# Minibinder mutations against a Paenibacillus IS110 family transposase

Target sequence, possibly a single domain of the transposase: MGYLTRQHDAITGLYIKIKLQFQAVLDQVFPEYKGMFGDLHSSVSLNTLLAFPTSDAVLKAGKTKVAEKIACLCMRRSESWARSKAEALLAAAERNPFRKAPFHSHLMSHEIYVSILAGLA

Starting minibinder: DEEEEIFIEILREIRSRVRKLMKKVPKNSPKAVYFYRELSQLLNLIDRLIELYNLSNGSKRLSPKTMKRIIRLLKRFLRSLVASVKEDRREQNR

Backbone model:
Amino acid sequence: MGYLTRQHDAITGLYIKIKLQFQAVLDQVFPEYKGMFGDLHSSVSLNTLLAFPTSDAVLKAGKTKVAEKIACLCMRRSESWARSKAEALLAAAERNPFRKAPFHSHLMSHEIYVSILAGLA
Amino acid sequence: DEEEEIFIEILREIRSRVRKLMKKVPKNSPKAVYFYRELSQLLNLIDRLIELYNLSNGSKRLSPKTMKRIIRLLKRFLRSLVASVKEDRREQNR
């Protein structure tokens, strides 16, 4: 195993660690978000979460703005698909048990992890 | 590149400020464990970012816009903890 292979393995390990830390924090902020997109760590999923990081942000924005953002982020899918995702996201936000009283430090850590992962996607 | 070097230098500065704040946490406070946990999480985030750039061998990984956002968020997190520790110190001194 050469130097480049060892560096690649170390970067992959670091990326996995950051993803696990993100998932742990997401479970305390917006746990049902994990099921909203097929791949939680896709560019579409991470950038949707970057725009609407919490249930409060989703509910405040409303279905139309959420659908428009999702459509903008994934132009290869239909507007009907984007509206369906927005509806699901709003419903998940309404079900979120932490939407009224998330711990402040969880919110701050969450936004940082999303920014890192969205930037790496 | 120059923006990446500035980013790393700012990360090191924030890390130093976090370590200094850890020393100011009142040892006998009921909130001490909470503060150490939160400050350690912040250190862990900063260390992961520094490690990412060291392992990237100078390859750009994050846009300047994203780097600026991360710095802003890290500073906000630290300011919140500074305020909380400062308030706790006043309460313990009553």

The site is helical and largely hydrophobic. Binder helix 2 lies against target Ile11, Leu14, Ile112, Tyr113 and Ile116, while helix 3 covers target Met108 and Ile112 and forms a salt bridge with Glu111.

All structures and binding changes here are computed predictions, not laboratory measurements. Each design adds a mutation to the baseline, the best binder up to that point, and only improvements carry forward.

## 1. Leu73→His

Introduced into binder helix 3, Leu73→His lowers the predicted affinity. Leucine rests against target Glu111 and Ile112. Histidine keeps both contacts and adds a hydrogen bond to Glu111, but binder Arg48 loses target Ile18 and binder Ser80 loses target Met108. The new bond may not repay the cost of partly burying a polar ring.

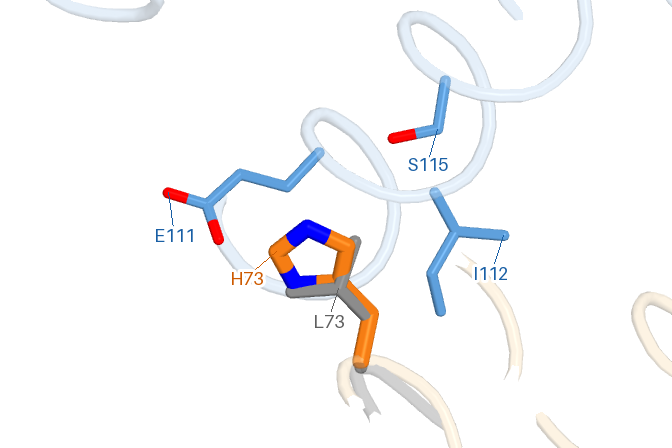
Leu73→His with target Glu111, Ile112 and Ser115, showing the old side chain in gray, the new one in orange and target residues in blue. Each close-up shows one of several predicted models, with close polar atoms joined by dashes; the text follows the consensus of the predictions, so the two can differ.

## 2. Ser56→Gly

Carrying Ser56→Gly in helix 2, the binder is predicted to bind much like the baseline. Serine only grazes target Ile11, and glycine is similarly marginal beside Gln7 and Ile11, so the hydroxyl appears dispensable.

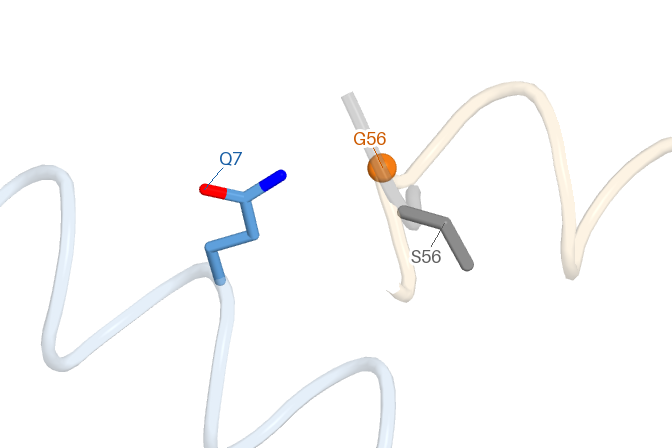
Ser56→Gly near target Gln7.

## 3. Leu52→Phe

The modelled effect of Leu52→Phe is reduced target engagement. This helix 2 leucine sits against target Leu14 and Leu120. Phenylalanine also reaches Ile11, but binder Arg48 loses target Ile18 and binder Ile70 loses target Ser115. The larger ring may gain its contact at the expense of the surrounding fit.

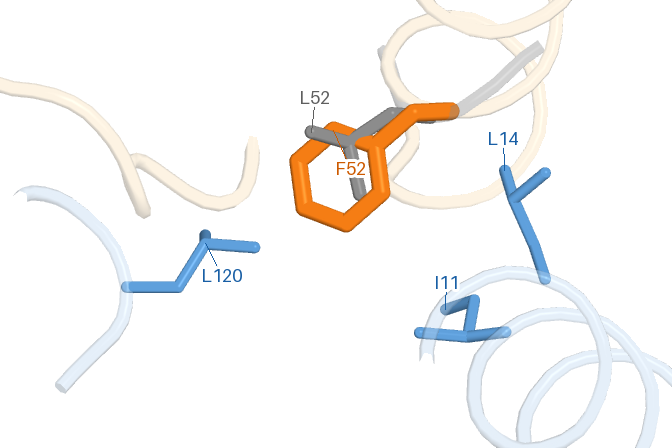
Leu52→Phe among target Ile11, Leu14 and Leu120.

## 4. Glu38→Asp

In the Glu38→Asp variant, predicted binding is stronger than in the baseline. Either acid, on helix 2, touches target Ser105 and hydrogen-bonds to it. The gains lie further along the helix: binder Asn44 forms hydrogen bonds to target Gln21 and Tyr113, and binder Leu45 meets target Ser109. A side chain one carbon shorter may let the helix settle closer. Asp38 joins the baseline.

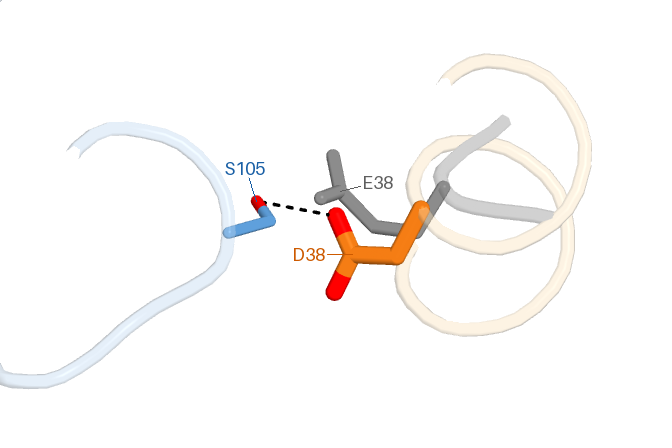
Glu38→Asp beside target Ser105.

## 5. Leu49→Phe

Leu49→Phe produces far weaker predicted binding. Both side chains reach from helix 2 to target Ile116, and binder Asn44 loses its hydrogen bond to target Tyr113. These contacts hardly explain so large a drop, though a rigid ring may fit poorly in the space leucine fills.

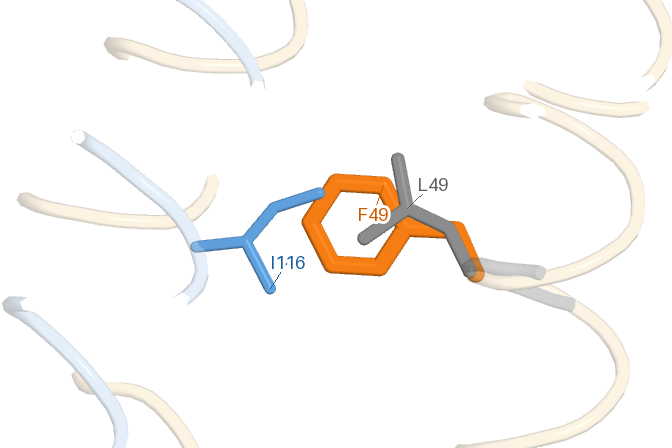
Leu49→Phe beside target Ile116.

## 6. Phe77→Lys

Placed in helix 3, Phe77→Lys compromises the computed affinity. The ring covers target Ser105, Met108 and Ser109, whereas lysine hydrogen-bonds to both serines and lies along Met108 and Ile112. Binder Asn44 also loses its hydrogen bonds to the target. Burying a charge in place of an aromatic surface probably costs more than the new bonds return.

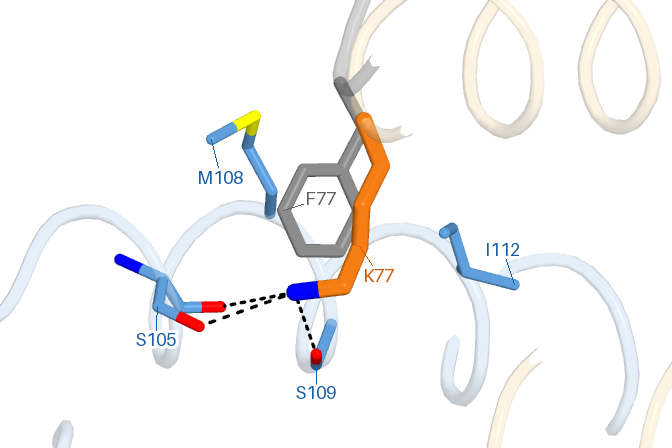
Phe77→Lys with target Ser105, Met108, Ser109 and Ile112.

## 7. Gln41→Ala

With Gln41→Ala, the binder is expected to bind about as well as the baseline. This helix 2 glutamine only brushes target Val25, Ser105 and Ser109, and alanine retains a faint contact with Ser109. In this baseline, there seems little to lose by trimming it.

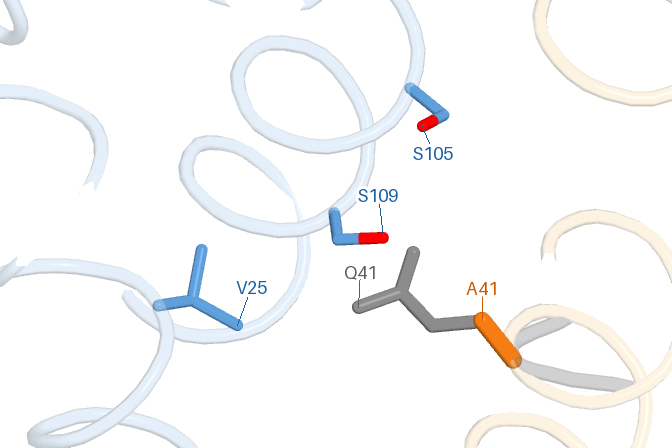
Gln41→Ala with target Val25, Ser105 and Ser109.

## 8. Arg48→Phe

Arg48→Phe improves modelled target engagement relative to the baseline. On helix 2, arginine lies over target Leu14 and Ile18, with its positive charge near that of target Lys17. Phenylalanine keeps the hydrophobic contacts and adds target Tyr15, Ile116 and Leu120. Binder Gln41, Leu52 and Phe77 gain packing too, although Asn44 loses its hydrogen bonds to the target.

Filling a nonpolar patch and removing charge repulsion plausibly both help, but this mutation cannot separate the two. Phe48 joins Asp38 in the baseline.

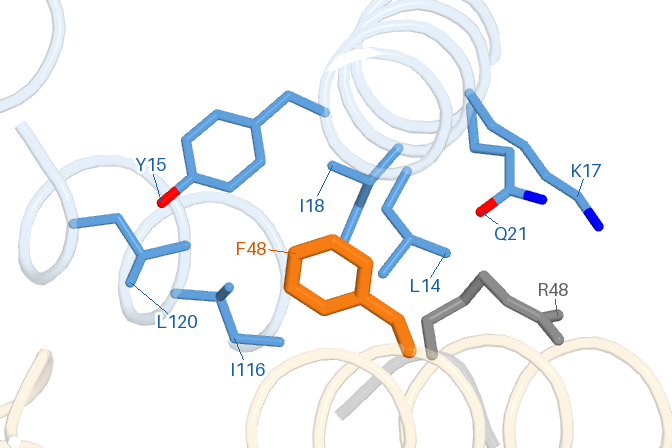
Arg48→Phe with target Leu14, Tyr15, Lys17, Ile18, Ile116 and Leu120.

## 9. Leu49→Met

In the Leu49→Met variant, predicted binding is about as strong as in the baseline. Methionine preserves the contact with target Ile116. Set against the earlier phenylalanine, this suggests that the position accepts a flexible hydrophobic chain more readily than a bulky ring.

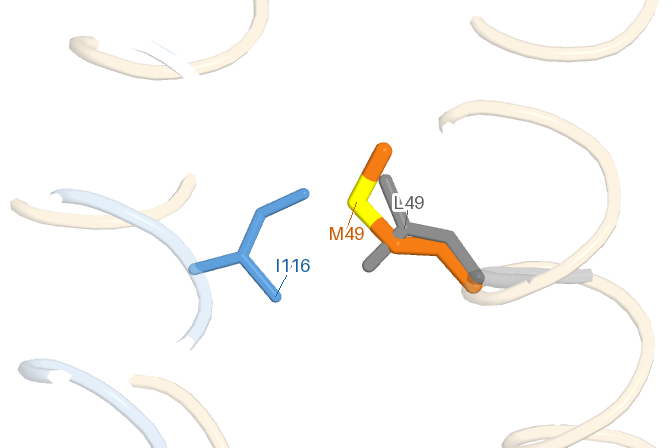
Leu49→Met beside target Ile116.

## 10. Asn28→Asp

Asn28→Asp leaves computed binding essentially unaltered. Neither residue makes lasting contact with the target from this binder loop, so the added negative charge is probably too remote to matter.

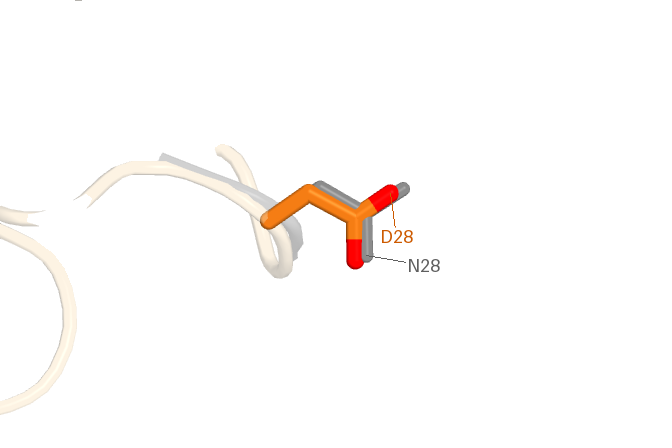
Asn28→Asp, with no target residue near enough to draw.

## 11. Leu45→Ile

Introduced into helix 2, Leu45→Ile conserves the predicted affinity. Both isomers nestle against target Ile112 and Tyr113. Binder Gln41 gains a hydrogen bond to target Tyr113 while binder Phe48 loses target Ile116, changes that may offset each other.

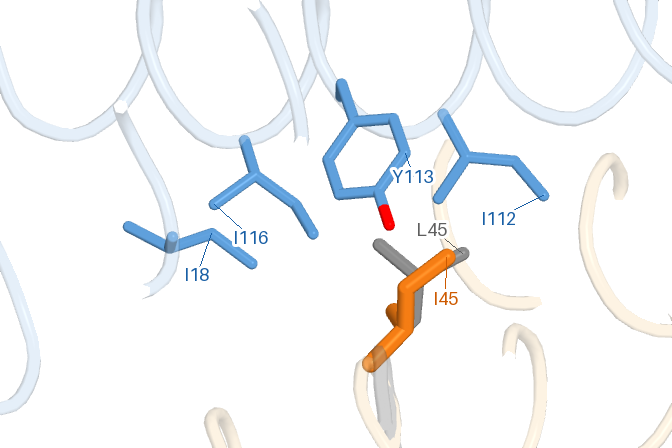
Leu45→Ile among target Ile18, Ile112, Tyr113 and Ile116.

## 12. Arg37→Gln

Carrying Arg37→Gln, the binder matches the baseline in modelled binding. The helix 2 arginine skims target Ser105 and His106, and glutamine makes no persistent contact. Neither the charge nor the reach of arginine seems necessary at this edge.

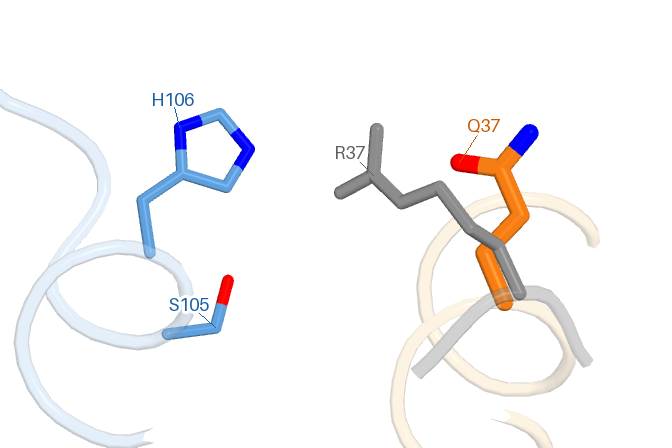
Arg37→Gln near target Ser105 and His106.

## 13. Leu62→Phe

Predicted target engagement with Leu62→Phe is comparable to the baseline. This loop leucine leans on target Gly119 and Leu120, and the ring additionally reaches Ile116. Binder Gln41 loses its packing against target Tyr113, however, and binder Phe48 loses target Tyr15. The loop appears to accommodate bulk without net benefit.

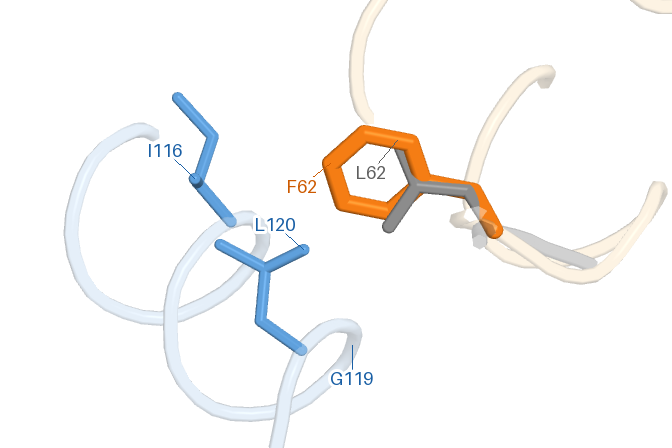
Leu62→Phe with target Ile116, Gly119 and Leu120.

## 14. Leu55→Val

In the Leu55→Val variant, computed binding is about as strong as before. Valine keeps target Ile11 but no longer reaches Ala10 or Leu14. The backbone hydrogen bond with target Gln7 survives, and the lost packing at this end of helix 2 seems to count for little.

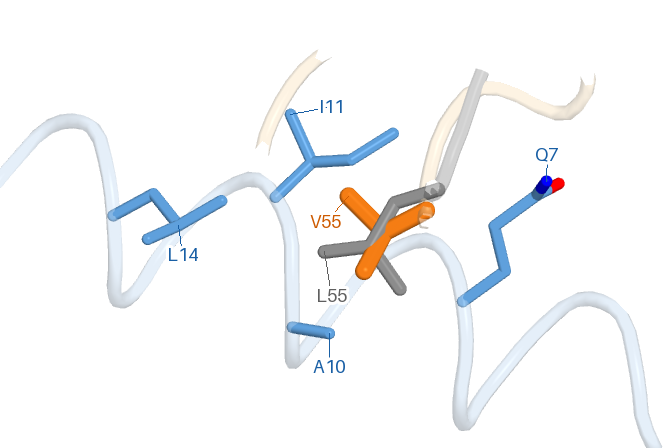
Leu55→Val with target Gln7, Ala10, Ile11 and Leu14.

## 15. Ile70→Val

Ile70→Val produces no clear change in predicted binding. Both branched side chains meet target Ile116 from helix 3, so the extra carbon of isoleucine appears unnecessary.

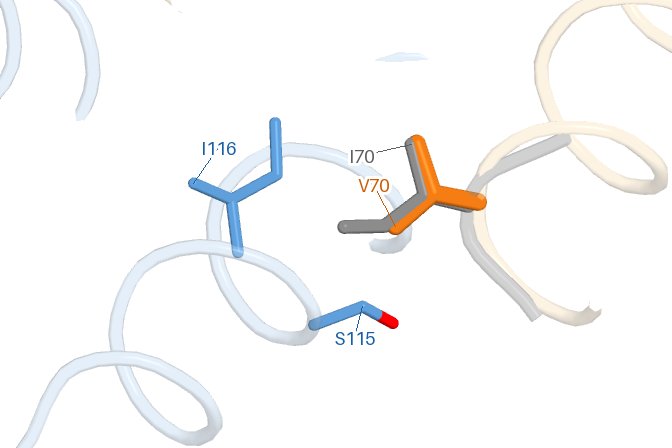
Ile70→Val beside target Ser115 and Ile116.

## 16. Ser80→Leu

Placed in helix 3, Ser80→Leu leaves the expected affinity about the same. Serine touches target Met108, and leucine extends to His104 as well. The added contact may be too peripheral to help.

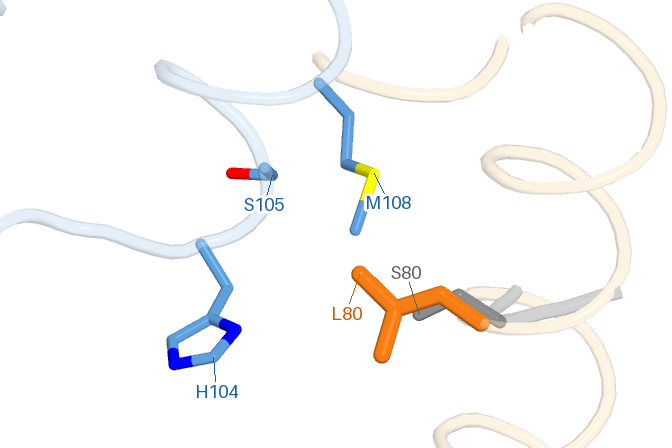
Ser80→Leu with target His104, Ser105 and Met108.

## The resulting binder

The best design carries Glu38→Asp/Arg48→Phe. It is predicted to bind far better than the starting binder, and its interface is modelled with confidence.

Final sequence: DEEEEIFIEILREIRSRVRKLMKKVPKNSPKAVYFYRDLSQLLNLIDFLIELYNLSNGSKRLSPKTMKRIIRLLKRFLRSLVASVKEDRREQNR

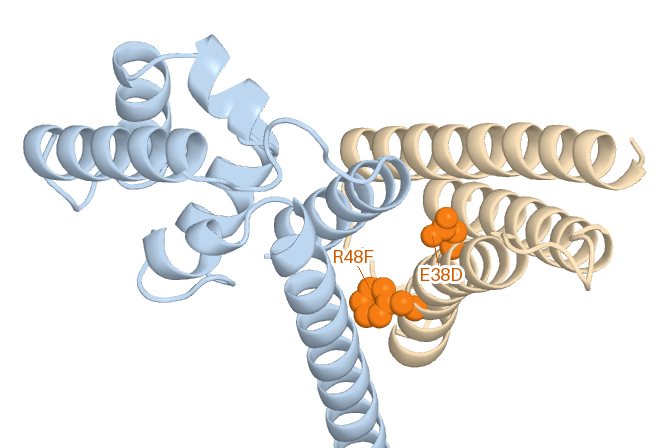
The final complex, with the target in pale blue, the binder in pale orange, and binder Asp38 and Phe48 as orange spheres.

## What this target wants

The predictions favor a hydrophobic face built from binder helices 2 and 3. They prefer phenylalanine to arginine at binder position 48, against target Leu14, Tyr15, Ile18, Ile116 and Leu120, and aspartate to glutamate at position 38, beside target Ser105.

Around these, the favored binder residues are leucine or isoleucine at 45, leucine or methionine at 49, leucine at 52 and 73, and phenylalanine at 77. Binder Arg76 retains its salt bridge to target Glu111, though no mutation tests its value. Binder positions 28, 37, 41, 55, 56, 62, 70 and 80 tolerate the substitutions tried without clear gain.

The predictions disfavor phenylalanine at binder position 52 and especially at 49, along with histidine at 73 and lysine at 77. At those last two positions, new hydrogen bonds do not appear to compensate for giving up a nonpolar side chain.